# Refining a minibinder against a putative RNA methyltransferase

The target was a putative RNA methyltransferase from Holdemanella, possibly a single domain of the full protein. Its binding site combined an exposed strand edge, neighboring helices rich in aromatic residues, and the surrounding loops.

Target sequence: MLICPVCKKKLIKENKTFRCENNHSFDCAKQGYVNLSRKQTKNHGDNALMVKARTDFLEKDYYDFMRQYVKRKANGSIYLDAGCGQGYYTKEIGTNFEHSYGIDLSKEAILHASKQDKHTQYIVGSLFDMPFLDESIDCVTSIFVPLGQD

Starting minibinder, 69 residues: KLYELAVYIYNKGESHNYRATGENPESPDEAIDQMADKFIKQSGMELTDEQIEALKALIRAALEEHGMI

A model of the two together, with the target as the first chain:
Amino acid sequence: MLICPVCKKKLIKENKTFRCENNHSFDCAKQGYVNLSRKQTKNHGDNALMVKARTDFLEKDYYDFMRQYVKRKANGSIYLDAGCGQGYYTKEIGTNFEHSYGIDLSKEAILHASKQDKHTQYIVGSLFDMPFLDESIDCVTSIFVPLGQD
Amino acid sequence: KLYELAVYIYNKGESHNYRATGENPESPDEAIDQMADKFIKQSGMELTDEQIEALKALIRAALEEHGMI
């Protein structure tokens, strides 16, 4: 249930483009993510090397217990992982939901997540101005996210 | 100095809000130890020694990702 970051009207997805009634449009990348941040800067979040290192670290077997713990507690139909990073938690938890979303300010992390998980709609955006209709999300998680980022 | 990460699970019927918190640690390692302990106590997770070390590694990675250490 995405809204336009410019005018706050509902976005409708038509093919690979999200568009509001005021004709603001946002194209999905080839990998599937959409950038809905109001300030487009390459300096937010991690670089590709940092994302790769964190991904290689997380994909070891040792950390799955944390994903399963959260997955057991998360329920509903529409899921949002706020501060999803490269999608380590999102791709596992989102499988239990009809609609799954992940938002993070790091373009490089979102790019990686979008390559690995086609069930989730990944979004580049701010946690302080999230592009969702009020009360449209059944389940929201933030997993090891600094306070004050919400 | 305060180190704090949230583990937040909101459902329309029930919410869980856990915090991994370290207060006035003498080192980043002490901060991580405190944070893991606080999270385990709040969540009620029963973890093996191996899983506790994995939890500390997750906390460290999150702190590094956000420039907190």

All structures and mutational effects described here were computed, not measured in the laboratory. In the starting model, the binder's first strand paired with target residues Val140 to Val145, while its second helix lay across target Phe57, Tyr63 and Phe144. Each design was made from the current lead, the best sequence up to that point, and compared with it.

## The strands and the second helix

The binder bearing H16F was predicted to perform like the current lead, and the mutation was not kept. On the binder's second strand, histidine and phenylalanine both rested against target Lys73, suggesting that either ring could serve there.

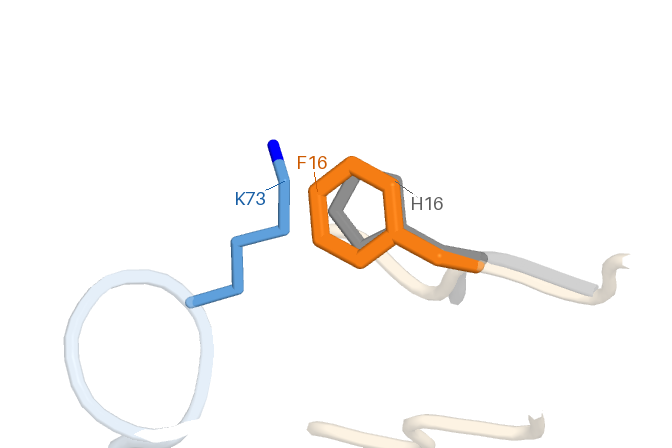
H16F beside target Lys73, with the old side chain in gray, the new one in orange and the target in blue. Throughout, dashed lines are the polar contacts of just the one model drawn; some don't hold up in repeat predictions, and the text doesn't count them.

N11D with E50L, compared with the current lead, was predicted to reduce affinity, and the pair was dropped. Binder Asn11 had hydrogen-bonded to the backbone of target Lys73 and Asn75, whereas aspartate only grazed them, perhaps because it lacks the amide's hydrogen-bond donor. On the second helix, Leu50 lost the faint contact that Glu50 had made with target Tyr62, so either mutation could have contributed.

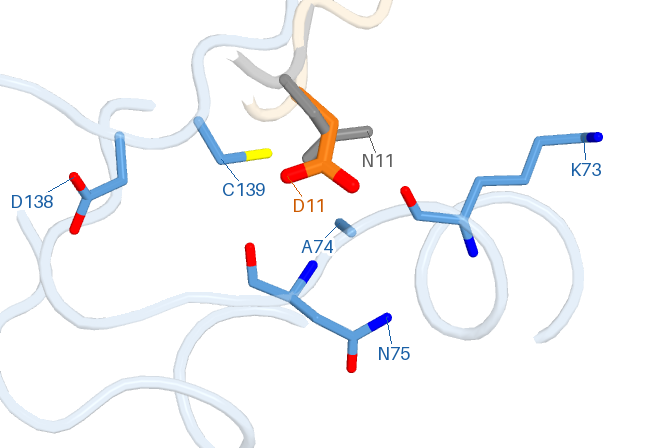
N11D near target Lys73, Asn75 and Asp138.

Carrying A6S and H66Y, the binder improved in predicted binding and became the current lead. On the first strand, Ser6 kept alanine's backbone hydrogen bonds to target Phe144 and Val145 and its contact with Leu147. At the end of the second helix, Tyr66 lay against target Pro146, as histidine had. Target Leu147 now met binder Tyr8 instead of Glu4 and Arg19, but these shifts did not clearly explain the gain.

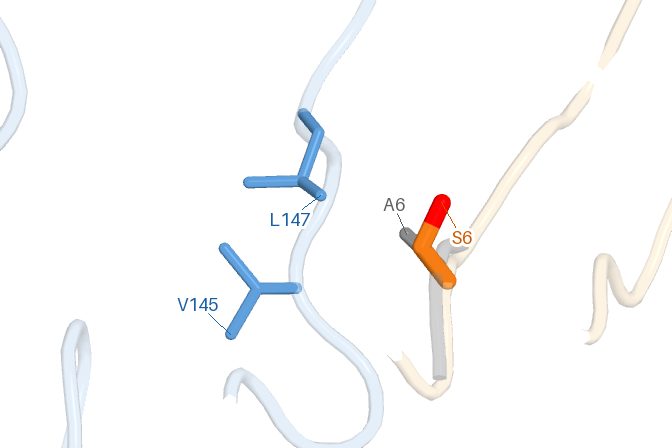
A6S beside target Val145 and Leu147.

There was reason to expect that Y10A with A62M made binding much weaker, and neither was retained. Binder Ala10 preserved the backbone hydrogen bond to target Val140 but lost the packing that tyrosine had supplied. On the second helix, Met62 only brushed target Phe144, like the alanine before it. Removing the ring may have left the strand pairing poorly supported, though crowding by methionine was also possible.

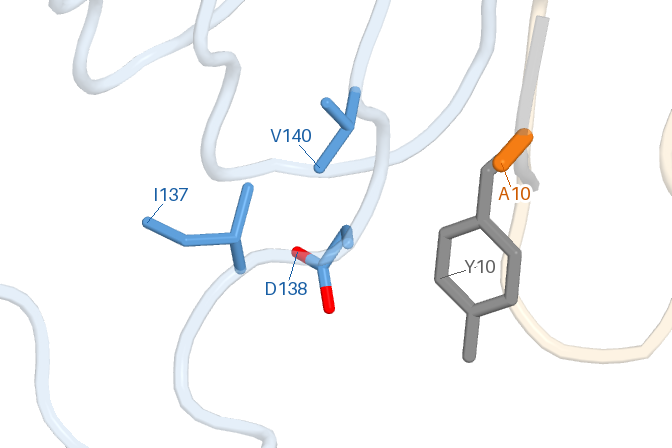
Y10A near target Ile137, Asp138 and Val140.

Set against the current lead, A20L came out ahead in the predictions and was carried forward. Alanine at this second-strand position had made no lasting contact with the target, while leucine reached target Phe144. The longer hydrophobic side chain probably helped bury that ring, which binder Leu5, Val7, Leu55, Leu58 and Ile59 already surrounded. Binder Lys12 and Tyr18 also gained hydrogen bonds, to the target's Glu135 backbone and Tyr69 respectively.

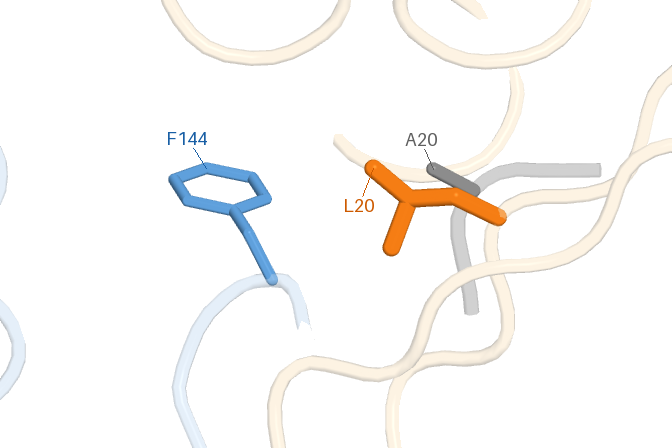
A20L beside target Phe144.

The V7I variant was predicted to bind about as well as the current lead, so valine stayed. Both residues touched target Phe144 from the first strand. Both are also beta-branched and well suited to strands, and the extra carbon apparently added little.

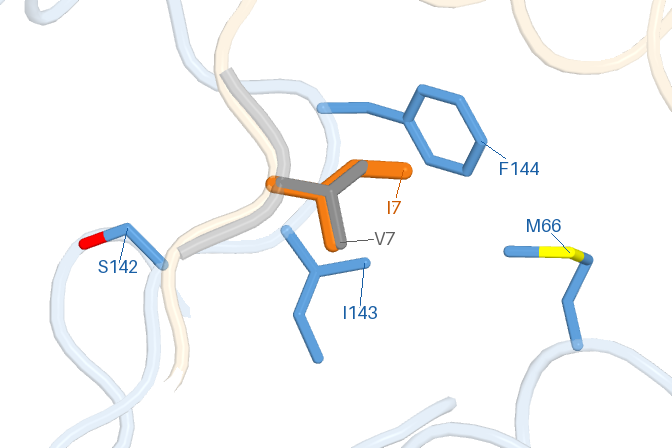
V7I among target Met66, Ser142, Ile143 and Phe144.

## Around target Phe144 and Pro146

The binder bearing L20K and Y66N fell far short of the current lead in predicted binding and was discarded. It could not be placed reliably on the target, so its contacts were unknown. Binder Leu20 had covered target Phe144, and binder Tyr66 had covered target Pro146. A charged lysine and a small polar asparagine were plausibly poor partners for those nonpolar rings.

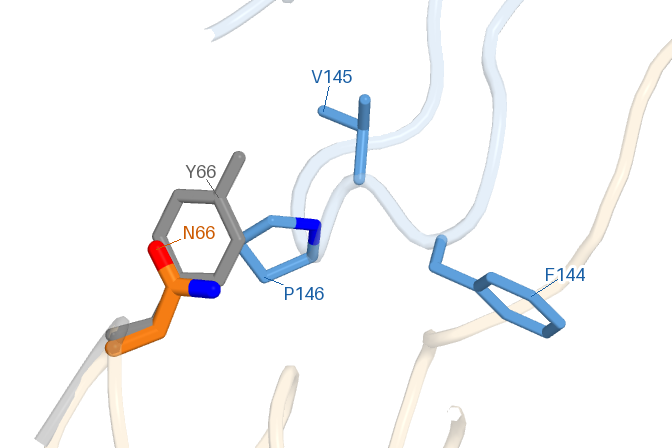
Y66N with target Phe144, Val145 and Pro146.

L5R with S6G, relative to the current lead, was predicted to reduce affinity sharply and was also discarded. Again, no dependable bound arrangement emerged. Binder Leu5 had nestled against target Phe144, Val145 and Pro146, next to the backbone hydrogen bonds of binder Ser6. Arginine may have brought charge into a hydrophobic patch, while flexible glycine may have loosened the strand.

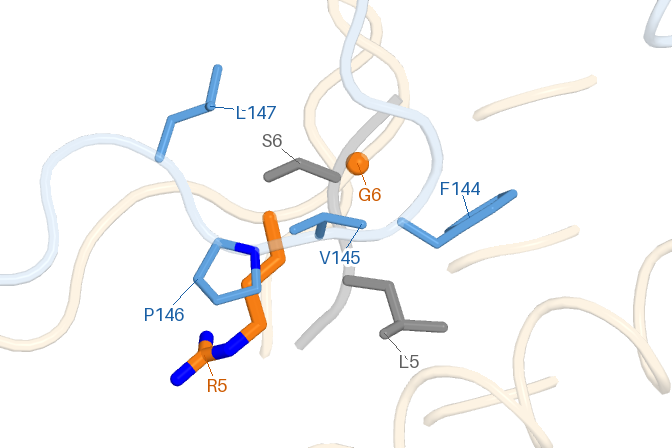
L5R and S6G with target Phe144 through Leu147.

Carrying L5R and Y8S, the binder was severely impaired in modelled binding, leaving the current lead in place. Binder Arg5 retained leucine's partners and even added a hydrogen bond to the backbone of target Phe144. Farther along the strand, binder Ser8 kept the backbone pairing with target Ser142 but lost tyrosine's contact with target Leu147. The added bond may not have repaid the cost of burying a charge, although L5R was never tested alone.

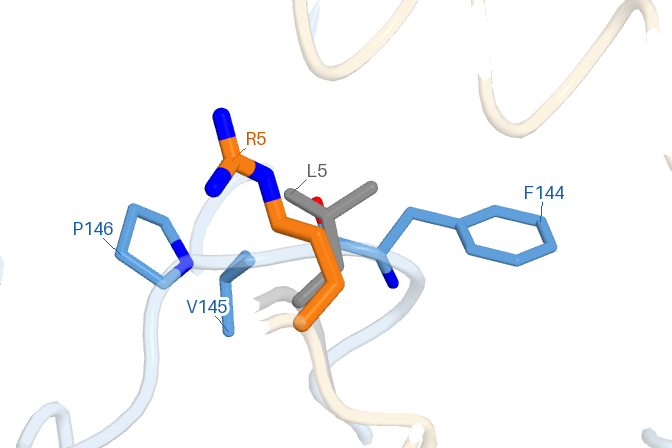
L5R beside target Phe144, Val145 and Pro146.

## The target's helical face and Asp138 loop

A54N with A62Q was expected to make binding weaker, and both alanines were retained. On the binder's second helix, Asn54 kept alanine's contacts with target Tyr62, Tyr63 and Phe65 and added a hydrogen bond to the Tyr62 backbone. Binder Gln62 pressed against target Phe144 and bonded to its backbone, where alanine had hardly reached. Amides must shed water to enter an interface, and in these aromatic surroundings that cost may have outweighed the new bonds.

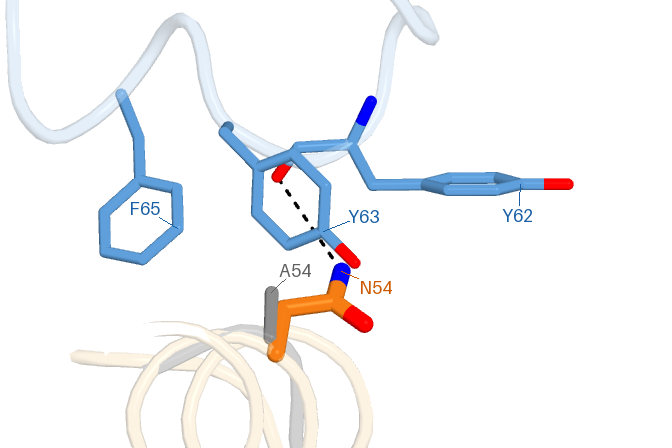
A54N among target Tyr62, Tyr63 and Phe65.

Judged against the current lead, the design with L5R and N11R stood far lower in the predictions and was set aside. Its position on the target was too uncertain to interpret. The mutations put long, charged side chains near both ends of the first strand, possibly disturbing the hydrophobic packing of binder Leu5 and the hydrogen bonds from binder Asn11 to target Lys73 and Asn75.

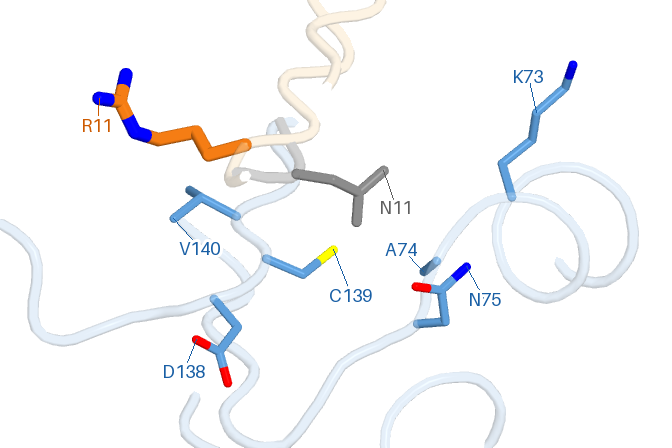
N11R with target Lys73, Asn75, Asp138 and Val140.

The variant with V7I and K12R was expected to bind about as well as the current lead and was not adopted. Binder Ile7 again matched valine's contact with target Phe144. In the loop after the first strand, Arg12 reproduced lysine's interactions, including the salt bridge to target Asp138 and the hydrogen bond to the backbone of target Glu135. Either positive side chain seemed to suit this acidic loop.

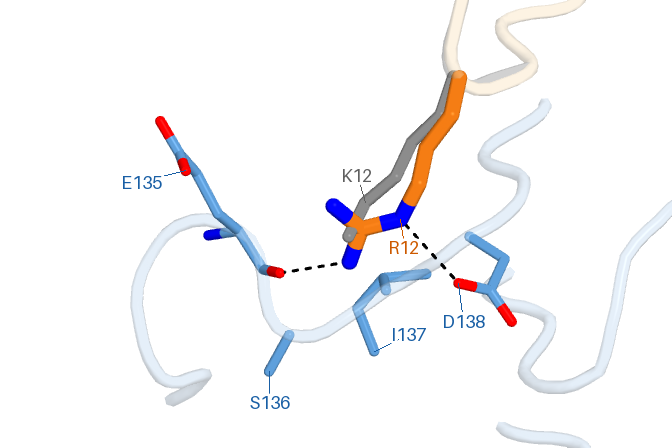
K12R beside the target segment from Glu135 to Asp138.

## Both sides of the paired strands

The binder bearing L20F underperformed the current lead in the predictions, so leucine remained. Phenylalanine still touched target Phe144, while binder Lys12 lost its bond to target Glu135. Since leucine had also beaten alanine here, the position appeared to need enough length to reach the target without the bulk and rigidity of a ring.

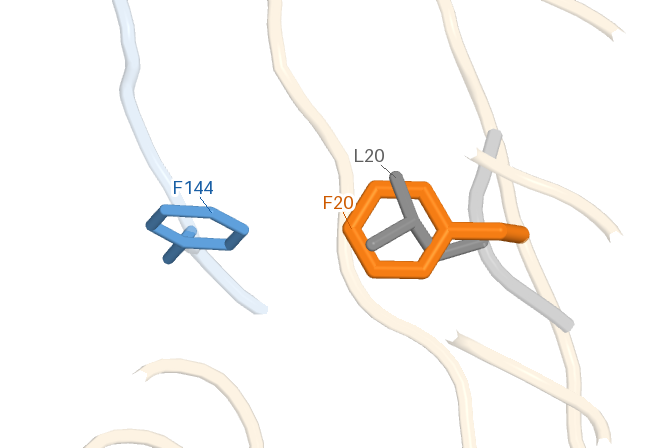
L20F beside target Phe144.

S6A with Y66H, compared with the current lead, was predicted to lower affinity and was rejected. These mutations restored the starting residues without changing their contacts: binder position 6 still paired with target Phe144 and Val145, and position 66 still met target Pro146. The result supported the earlier benefit of serine and tyrosine together, without revealing which mattered or why.

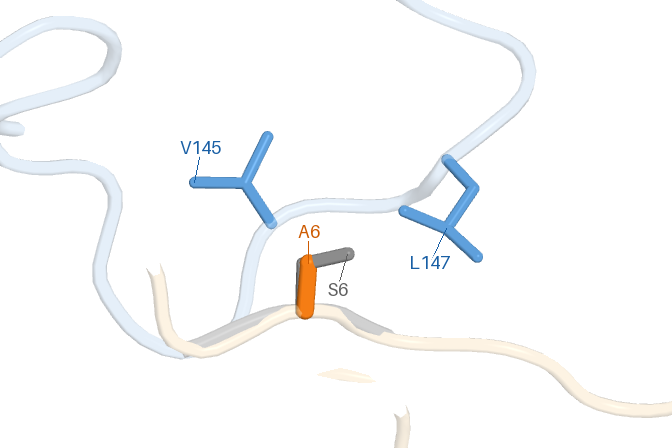
S6A beside target Val145 and Leu147.

Carrying I59F, the binder was greatly impaired in predicted binding, and isoleucine was kept. Both side chains reached target Phe144 from the second helix, but with phenylalanine present, binder Leu20 lost its own contact with that ring. The larger residue probably crowded a closely fitted cluster, illustrating how a mutation can keep its own contact while disturbing a neighbor's.

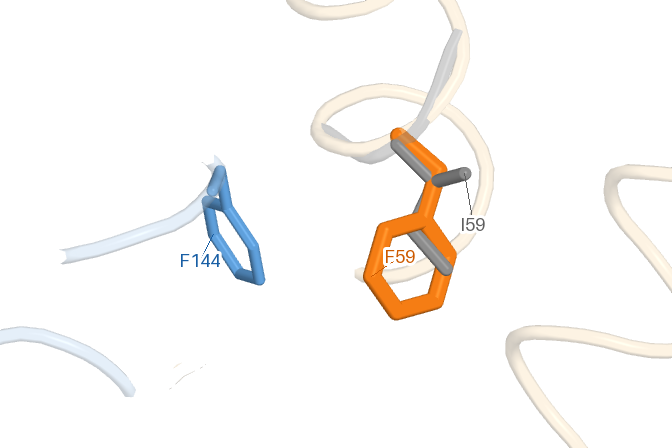
I59F beside target Phe144.

## The target's helices and adjoining strand

There was reason to expect weaker binding from Y18F with S43N, and the current lead stood. On the second strand, binder Tyr18 had hydrogen-bonded to target Tyr69, whereas phenylalanine, lacking the hydroxyl, made no persistent contact. On the first helix, Asn43 bonded to and leaned against the same target tyrosine, which serine had only skimmed. The replacement bond apparently did not compensate, though the two effects could not be separated.

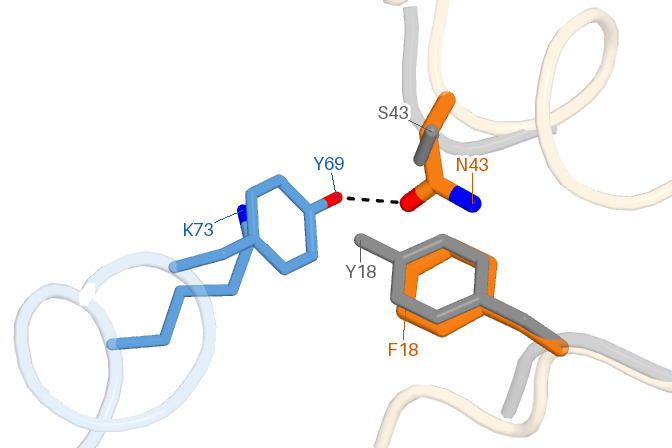
Y18F and S43N near target Tyr69 and Lys73.

Against the current lead, G22A with A61L ranked higher in predicted binding, and both were carried forward. On the second helix, Ala61 had touched only target Phe57, while leucine also reached target Arg54 and Leu58. Binder loop position 22 had no stable target contact before or after, and binder Glu4 gained hydrogen bonds to the backbone of target Leu147 and Gly148. Broader hydrophobic coverage was a plausible explanation, but alanine may also have helped by stiffening the loop.

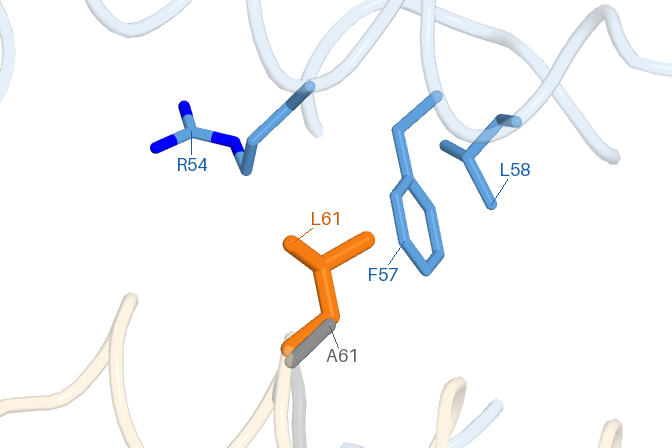
A61L among target Arg54, Phe57 and Leu58.

The variant with Y8Q and I9W was predicted to bind less avidly than the current lead and was not kept. On the first strand, Gln8 maintained the backbone pairing with target Ser142 and packed against it, but gave up tyrosine's contact with target Val140. Binder Trp9 still met target Lys73 and Thr141 but lost isoleucine's contact with Val70, perhaps because its broad ring fitted poorly between the target's helix and strand.

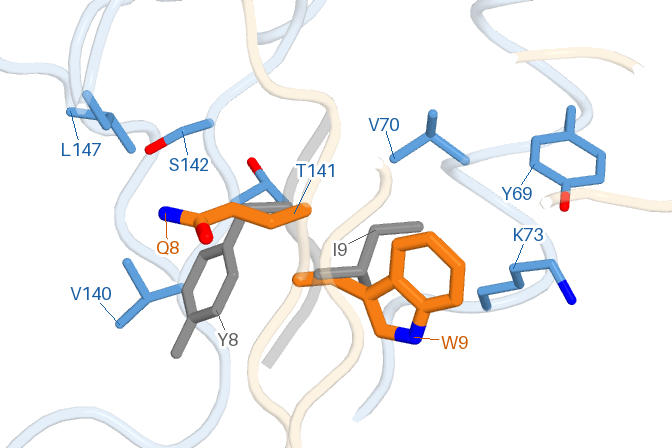
Y8Q and I9W near target Val70, Lys73, Val140, Thr141 and Ser142.

## The whole interface

The best design carried A6S, A20L, G22A, A61L and H66Y. It was predicted to bind far better than the starting minibinder, and its interface was modelled with confidence.

Final sequence: KLYELSVYIYNKGESHNYRLTAENPESPDEAIDQMADKFIKQSGMELTDEQIEALKALIRLALEEYGMI

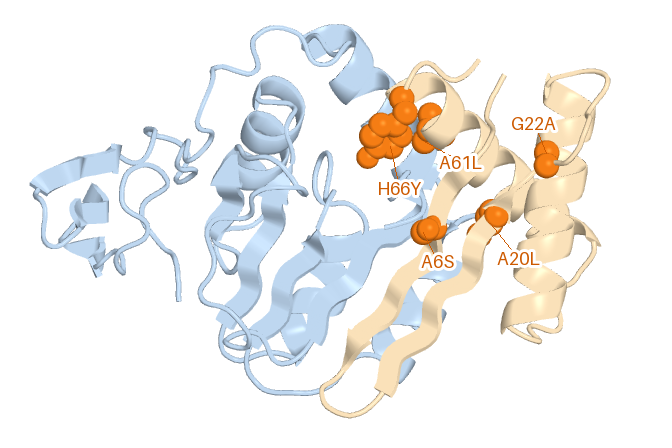
The final complex, with the target in pale blue, the binder in pale orange and the side chains that differ from the start as orange spheres.

The predictions favored a binder strand paired with target Val140 to Val145, supported by aliphatic side chains at binder positions 5, 7 and 9 and tyrosines at 8 and 10. Around target Phe144, they favored a snug aliphatic cluster, with the clearest evidence for binder Leu20 and Ile59. Binder Leu61, on the target helix bearing Phe57, was favored together with Ala22, as was Ser6 together with Tyr66.

At the polar rim, the preferred binder kept hydrogen-bonding side chains at Asn11 and Tyr18, and either lysine or arginine served at position 12, opposite target Asp138. The predictions argued directly against phenylalanine at binder positions 20 and 59. On the less certain evidence of paired mutations, they also discouraged charge at 5, 11 and 20, loss of the rings at 8, 10 and 66, tryptophan at 9, and larger or more polar replacements for the alanines at 54 and 62.